Scientist: One face of TusB, a sulfurtransferase subunit from Methylomonas, mixes positively charged arginines and polar glutamines with small nonpolar patches. How does a nanobody cover it while replacing the water those polar groups give up?

The target is MLHLLSQLPLQAEVFARMAPGDDIVLLDATVCGALRGHQDNRLLQQVMARACQVYAMRDMVEAYGLQAGRLLPGVEPIDYAGLVELTVKHPAIHSWC

Our starting nanobody, numbered sequentially along the chain, is QVQLQESGGGLVQAGGSLRLSCAASGTLFSDNYMGWYRQAPGKEREFVATIESGGTAYYADSVKGRFTISRDNAKNTVYLQMNSLKPEDTAVYYCAVYNIDDSDYYSNRRYWGQGTQVTVSS

Backbone model:
């Protein structure tokens, strides 16, 4: 399943529903949850430990100045082509508002 | 730094069982995941199972109901009981540890063992 997240703070009950092999995309200001030291880093780490991949939209990563080692290790920046590939990969997409 | 030592791999006939073990040494955070990945020749490494320090386990769909992961926190050791083995389970099995701690954001959080071969013959 592909999960699209657009609001902070990240909610533990949303992440509890994520299964191994799911992909997560941080949209808009949600990329700030992947700043090293952010209070929501723990939830991102737990889902990555469960074999989920976390992505962050590159334009927003750059807009918030999270490049050059400020991004939580394991979170991968993607562009819009990368997002399209993820929407093709997954039969189900869930947007969490 | 975490060091991982796998054991228990080998050759088994289809329908058989194996039990893998992995002992971790070095710096384990109190909140961690210990688990198993596998890599068949010519394929990417894939997730098999993981278990958090609190005991909740997660499995890939391909192994659900056949494999059981467990851990002994006193020994920092994770186990994978593999039952009803199929030829498609043939792979190198890697132990993995993922440390979770917000205070240690500069350290590598995922560590790998060297792998143990599992071969399932038909």
């Amino acid at each position: 399943m592909l999960h699209l997240l657009s609001q902070l703070p990240l909610q533990a009950e949303v992440f509890a529903r994520m299964a191994p092999g799911d992909d997560i995309v941080l949209l808009d200001a949600t990329v700030c949850g992947a700043l090293r030291g952010h209070q929501d880093n723990r939830l991102l780490q737990q889902v990555m430990a469960r074999a989920c991949q976390v992505y962050a939209m590159r334009d927003m990563v750059e807009a918030y100045g999270l490049q050059a080692g400020r991004l939580l290790p394991g979170v991968e920046p993607i562009d819009y082509a990368g997002l399209v590939e993820l929407t093709v990969k997954h039969p189900a997409i869930h947007s969490w508002c | 730094q975490v060091q991982l030592q796998e054991s228990g791999g080998g050759l088994v006939q289809a329908g058989g069982s194996l039990r893998l073990s992995c002992a971790a040494s070095g710096t384990l955070f109190s909140d961690n995941y210990m688990g198993w990945y596998r890599q068949a020749p010519g394929k990417e490494r894939e997730f098999v199972a993981t278990i958090e320090s609190g005991g909740t386990a997660y499995y890939a769909d391909s192994v659900k109901g056949r494999f059981t992961i467990s851990r002994d926190n006193a020994k920092n050791t994770v186990y994978l009981q593999m039952n009803s083995l199929k030829p498609e389970d043939t792979a190198v099995y890697y132990c993995a540890v993922y440390n979770i701690d917000d205070s240690d954001y500069y350290s590598n959080r995922r560590y790998w063992g060297q792998g143990t071969q599992v071969t399932v013959s038909s």

Colleague: The structures and binding effects here all come from computation, not measurement. Initially, binder Tyr33, Tyr98 and Ile100 lie against the target's helical stretch from Arg42 to Arg50, and binder Asp31 forms a salt bridge with Arg42. Each mutant is compared with the reference, the best design so far.

Scientist: What does Tyr98→Asn + Ile100→Thr + Tyr106→Trp do?

Colleague: It is predicted to bind far more weakly, with no reliable placement. Tyr98 covered target Gln45 and Ala49, Ile100 touched Arg42, Gln45 and Gln46, and Tyr106 grazed Arg36. Two smaller polar replacements may strip away too much packing.

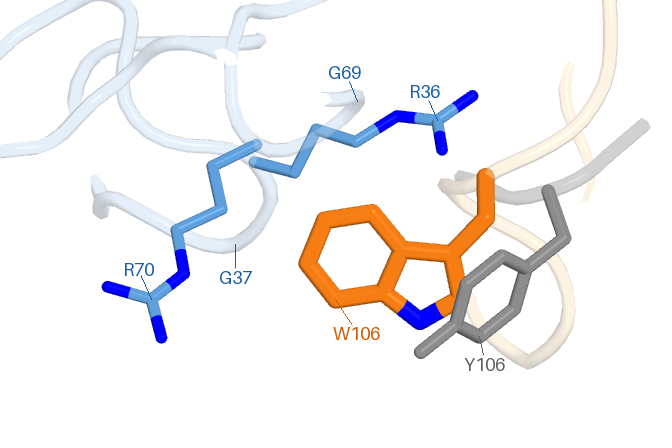
Tyr106→Trp overlaid on the reference pose near target Arg36 and Arg70, with the old side chain gray, the new orange and target residues blue. Here and below, any dashes link polar atoms that lie close in one sampled model; a bond that most other predictions lack is treated as absent in the text.

Scientist: And Tyr33→Trp + Tyr59→Lys + Tyr106→Phe?

Colleague: This ranks far lower, and its position is uncertain. Tyr59 and Tyr106 only brushed the target, whereas Tyr33 rested on its Gln46, Ala49 and Arg50. Crowding by the larger tryptophan is plausible but untested alone.

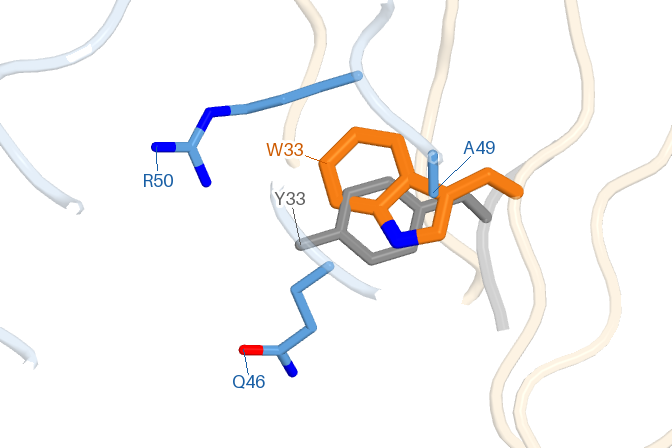
Tyr33→Trp beside target Gln46, Ala49 and Arg50.

Scientist: How about Tyr33→Gln + Ile100→Trp + Tyr105→Lys?

Colleague: It is expected to hurt badly, and no dependable pose emerges. Two residues lying on the target helix change shape together, along with Tyr105, whose backbone hydrogen-bonded to target Arg36. The blame can't be divided.

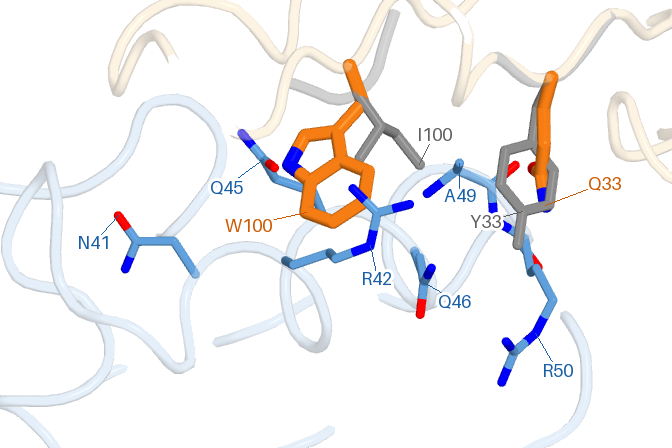
Tyr33→Gln and Ile100→Trp overlaid on the reference pose near target Arg42, Gln46 and Arg50.

Scientist: Tyr59→Gly alone?

Colleague: The modelled interaction gets weaker. A faint touch on target Pro20 disappears, and Tyr58 reaches it instead, but Ile100 leaves target Gln45 and Tyr105 stops resting on Arg36. Glycine's flexibility may unsettle the wider binding surface.

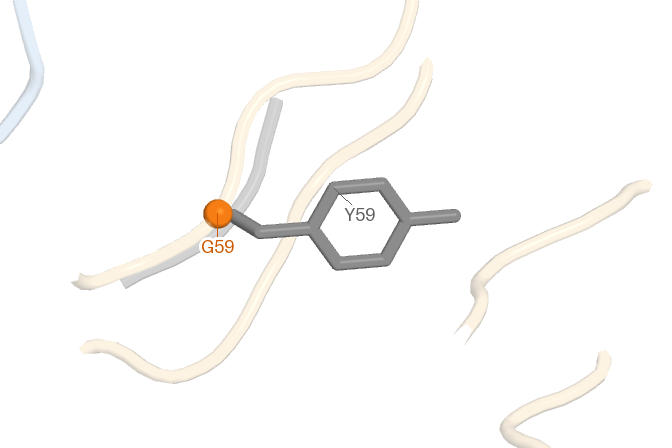
Tyr59→Gly, with no target residue near enough to draw.

Scientist: Take Glu52→Asp + Asn99→Leu + Arg109→Asn.

Colleague: That is predicted to be harmless, with no gain, so the reference stands. Positions 52 and 99 lack steady contacts before and after, and 109 gives up only a glancing touch on target Gln45.

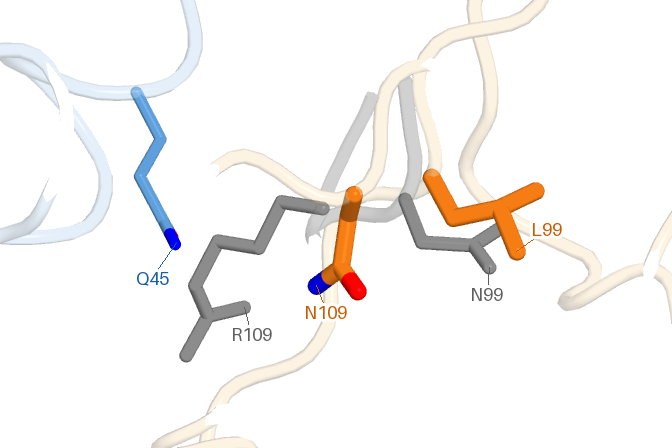
Arg109→Asn and Asn99→Leu near target Gln45.

Scientist: What of Tyr33→Phe + Tyr98→Ala + Arg110→Gln?

Colleague: It ranks about level and isn't kept. Phe33 holds target Gln46 and Ala49 but loses Arg50, Ala98 hardly reaches Ala49, and Gln110 drops arginine's hydrogen bond to the Met48 backbone. New contacts may compensate: binder Asp31 hydrogen-bonds to target Gln46, and binder Thr50 meets target Arg50.

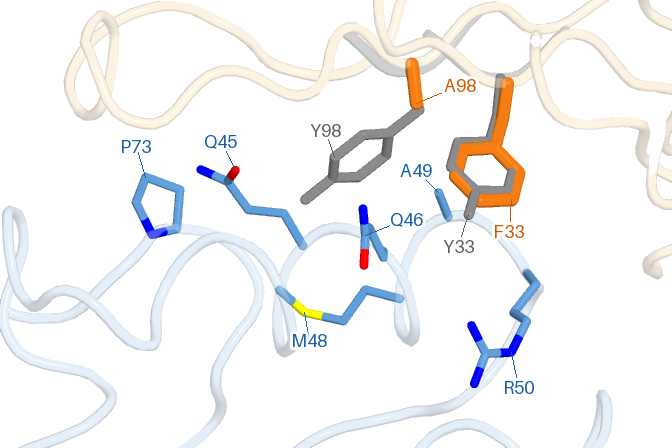
Tyr33→Phe and Tyr98→Ala beside target Gln45, Gln46, Ala49 and Arg50.

Scientist: Ile100→Leu + Tyr106→Trp + Arg109→Thr?

Colleague: Predicted binding is weaker. Trp106 gains packing on target Arg36, but Thr109 loses a light touch on Gln45, and Leu100 keeps Arg42 and Gln45 while missing Gln46. Isoleucine, branching nearer the backbone, may fit this helix better.

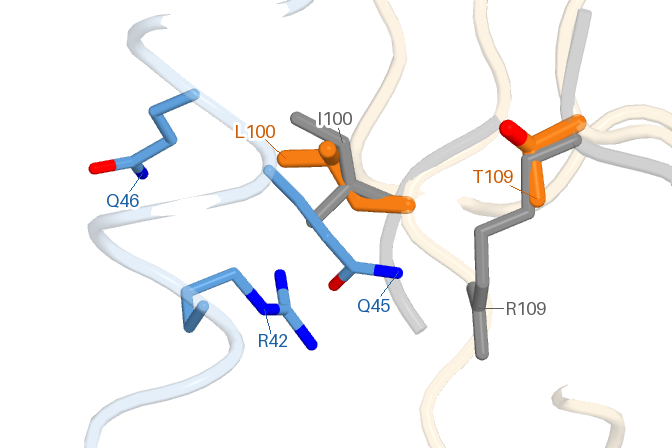
Ile100→Leu and Arg109→Thr near target Arg42, Gln45 and Gln46.

Scientist: What happens with Tyr105→Arg?

Colleague: It is predicted to bind more tightly and becomes the reference. Arg105 itself makes no lasting contact, surrendering tyrosine's packing and backbone hydrogen bond with target Arg36. However, the backbone of binder Asp104 takes over that bond, and Arg109 gains one to target Gln45. The benefit seems indirect, through a resettled CDR3 loop.

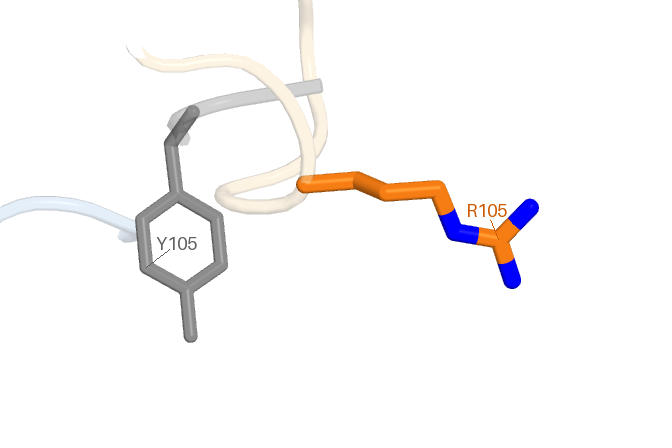
Tyr105→Arg, with the old binder overlaid on the new pose and no target residue near enough to draw.

Scientist: From there, Ala57→Pro + Asp104→Gly + Ser107→Glu?

Colleague: The modelled interaction gets stronger, and all three carry forward. Ser107 only skimmed target Arg36 and Pro73, while negatively charged Glu107 forms a salt bridge with Arg36. Gly104 loses packing there but keeps the backbone bond, and position 57 stays out of contact. The charge pair is the likeliest contributor, though it isn't isolated.

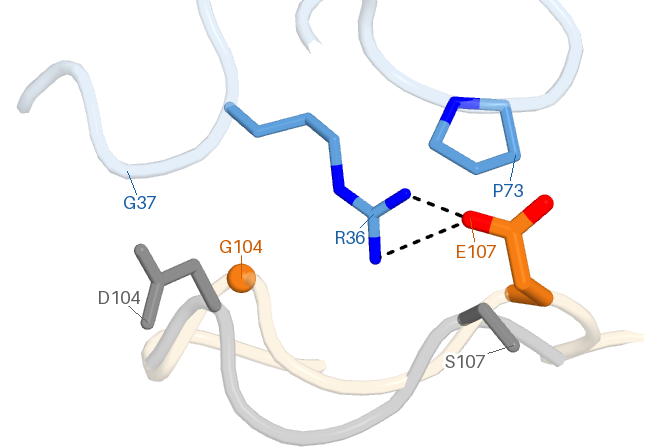
Asp104→Gly and Ser107→Glu near target Arg36, Gly37 and Pro73.

Scientist: And Arg109→Asn by itself?

Colleague: The ranking hardly moves, so arginine stays. It packed against and hydrogen-bonded to target Gln45 and Pro73, the latter through the target backbone, while asparagine just brushes both. Perhaps those bonds barely repay the cost of immobilizing a long, well-hydrated side chain.

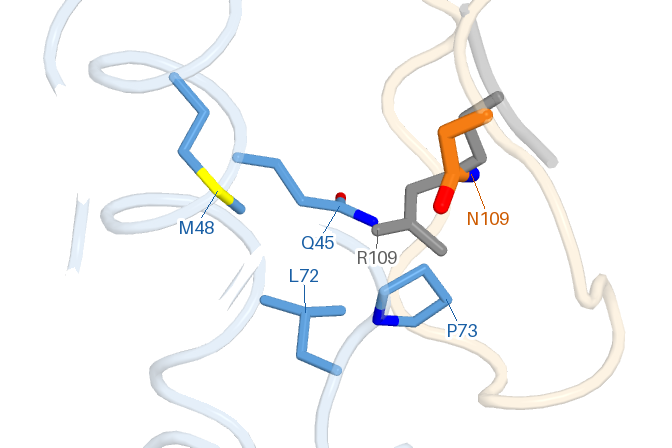
Arg109→Asn near target Gln45 and Pro73.

Scientist: Tyr58→Phe + Asp102→Arg + Tyr106→Gly?

Colleague: This is predicted to be very harmful. Phe58 still lies on target Arg50, and Gly106 takes the backbone bond to Arg36 from Gly104. But Asp102's salt bridge with target Arg42 becomes a meeting of positive charges. Repulsion could explain why the pose shifts and Ile100 leaves Arg42.

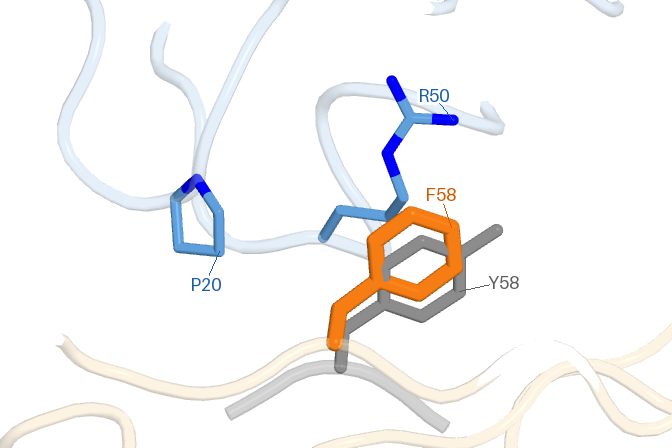
Tyr58→Phe beside target Pro20 and Arg50.

Scientist: How does Asp31→Tyr + Tyr33→Gln + Arg105→Gln fare?

Colleague: It ranks much lower and can't be placed confidently. Arg105 only grazed target Arg36, so I suspect the loss of Asp31's charge opposite Arg42, of Tyr33's ring on the helix, or both.

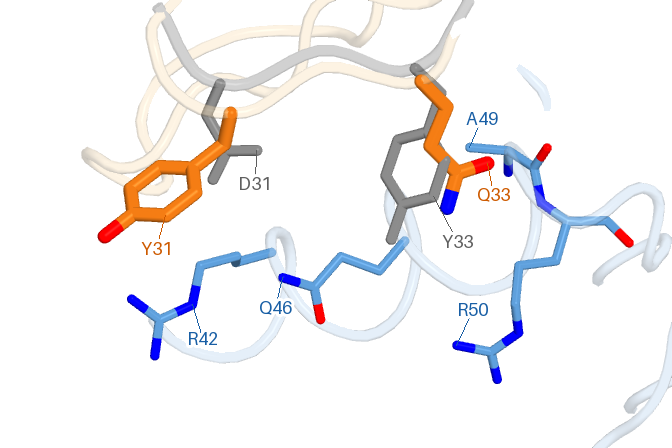
Tyr33→Gln and Asp31→Tyr near target Arg42, Gln46, Ala49 and Arg50.

Scientist: Asp102→Leu + Gly104→Asp + Arg105→Asp?

Colleague: That is expected to hurt. Leu102 touches target Arg42 but can't form the salt bridge, position 104 loses its backbone bond to Arg36, and 105 still only skims Arg36. Neither new aspartate pairs with that arginine, suggesting that charge needs suitable geometry.

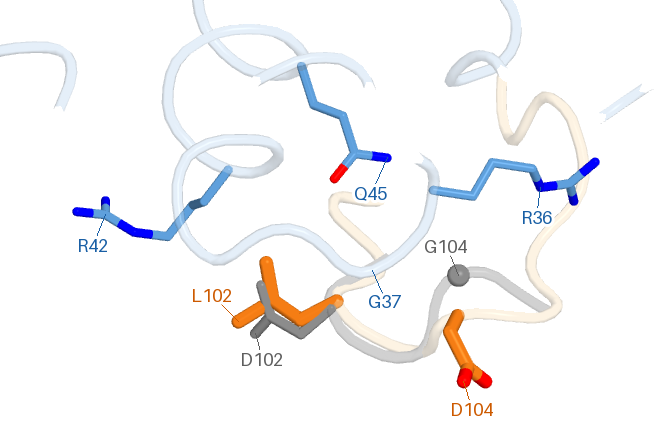
Asp102→Leu and Gly104→Asp near target Arg36 and Arg42.

Scientist: Consider Thr50→Phe + Gly104→Glu + Arg109→His.

Colleague: The modelled interaction gets far weaker, with no trustworthy pose. Binder Thr50 sat against target Arg50, Gly104 bonded to Arg36, and Arg109 to Gln45 and Pro73. Since 109 tolerated asparagine, added bulk at 50 or 104 is a reasonable guess.

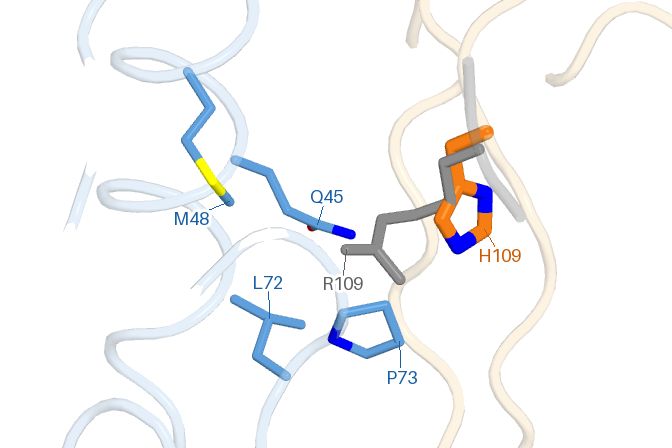
Arg109→His near target Gln45 and Pro73.

Scientist: Gly104→Pro + Tyr106→Arg + Arg110→Trp?

Colleague: It is predicted to bind much more weakly, and its placement is unresolved. Proline restricts the backbone that bonded to target Arg36, Arg106 may bring like charge near that residue, and tryptophan replaces the arginine bonded to target Met48. Their effects can't be separated.

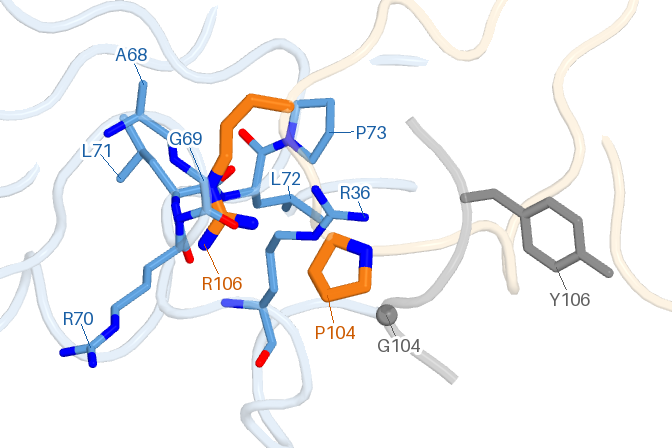
Tyr106→Arg and Gly104→Pro overlaid on the reference pose near target Arg36, Arg70 and Pro73.

Scientist: What about Asp31→Lys + Tyr98→Phe + Glu107→Leu?

Colleague: A large drop in rank, without a credible pose. Phe98 retains the ring that lay on target Gln45, Met48 and Ala49. More probably the trouble is removing the acids paired with target Arg42 and Arg36, and reversing one charge.

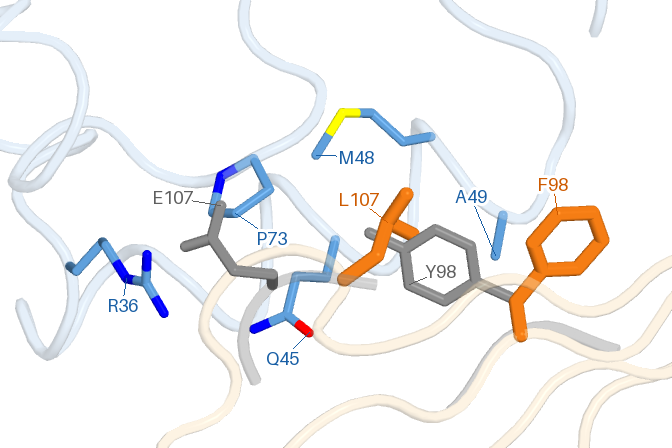
Tyr98→Phe and Glu107→Leu overlaid on the reference pose near target Arg36, Gln45 and Ala49.

Scientist: Asn99→Leu + Arg109→Asn + Arg110→Trp?

Colleague: This is predicted to be helpful and becomes the reference. Trp110 trades the bond to target Met48's backbone for packing on Ala49, whose methyl group suits a broad nonpolar ring. Asn109 keeps a hydrogen bond to Gln45 but leaves Pro73, and position 99 still just grazes Gln45. The other two mutations appeared in neutral mutants, which points toward tryptophan, although it also appeared in a much lower-ranked one.

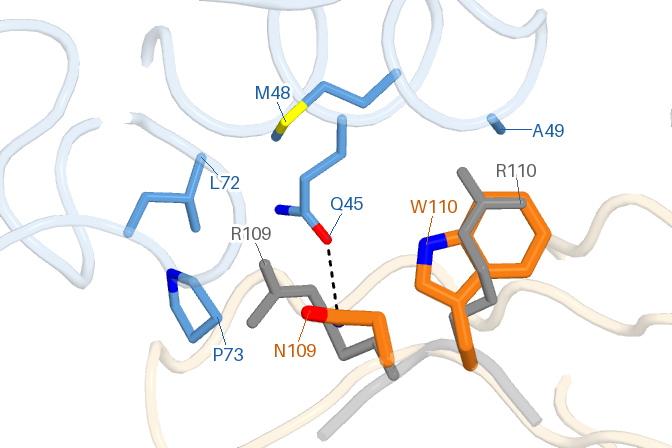
Arg109→Asn and Arg110→Trp near target Gln45, Met48, Ala49 and Pro73.

Scientist: Then Tyr98→Gln + Asp102→Tyr + Trp110→Ile?

Colleague: Predicted binding becomes far weaker. Gln98 keeps target Ala49 but loses Gln45, Ile110 falls out of contact, and Tyr102 offers Arg42 packing in place of a salt bridge. Binder Ile100 also leaves Arg42, and Asn109 loses its bond to Gln45, so the damage appears to spread.

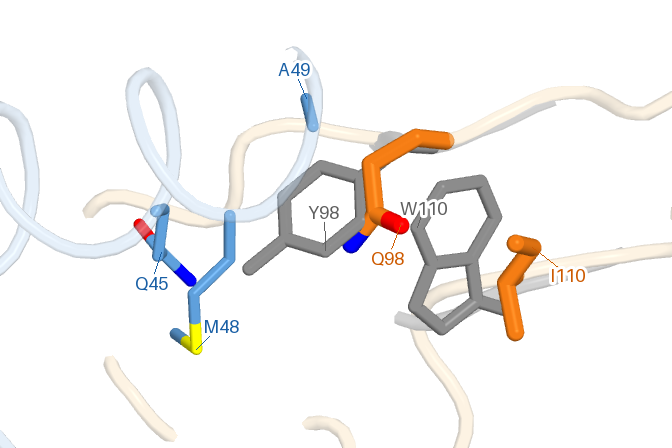
Tyr98→Gln and Trp110→Ile near target Gln45, Met48 and Ala49.

Scientist: And Asp101→Phe?

Colleague: It ranks far lower. Asp101's backbone hydrogen-bonded to target Gln45, which phenylalanine only brushes. The pose moves, and Asn109 loses its bond to Gln45 too. Aspartate may hold the loop in the shape these bonds require.

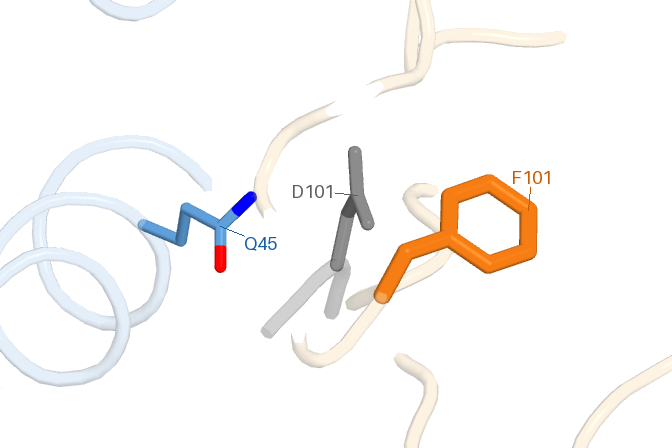
Asp101→Phe beside target Gln45.

Scientist: Which design comes out best overall?

Colleague: The one carrying Ala57→Pro + Asn99→Leu + Asp104→Gly + Tyr105→Arg + Ser107→Glu + Arg109→Asn + Arg110→Trp. It ranks far above the start, with a confidently predicted interface.

Its sequence is QVQLQESGGGLVQAGGSLRLSCAASGTLFSDNYMGWYRQAPGKEREFVATIESGGTPYYADSVKGRFTISRDNAKNTVYLQMNSLKPEDTAVYYCAVYLIDDSGRYENNWYWGQGTQVTVSS

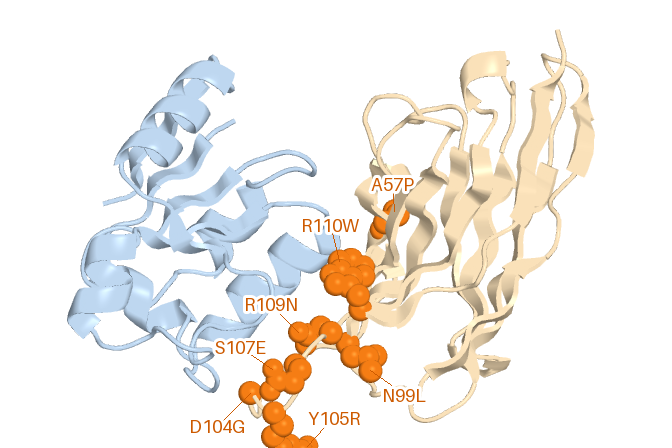
The final complex, with the target pale blue, the binder pale orange and side chains changed from the start as orange spheres.

Scientist: So what does this target want from a binder?

Colleague: The predictions favor well-placed acids facing its arginines: binder Asp31 and Asp102 at Arg42, and Glu107 at Arg36. They favor nonpolar cover on the helix, with an aromatic ring at 33, isoleucine at 100, and Tyr98 and Trp110 on target Ala49, though 98 can shrink in one combination. Binder Phe47 and Tyr58 extend that cover to target Pro20, Ala51 and Arg50.

They also favor a CDR3 shape that hydrogen-bonds to target Gln45, through Asn109 and Asp101's backbone, and to Arg36, through Tyr106's backbone. Avoid positive charge facing those arginines, removing the paired acids, phenylalanine at 101, glycine at 59 and restoring tyrosine at 105. Only those last three preferences rest on single mutations; the others are inferred from contacts and combined changes.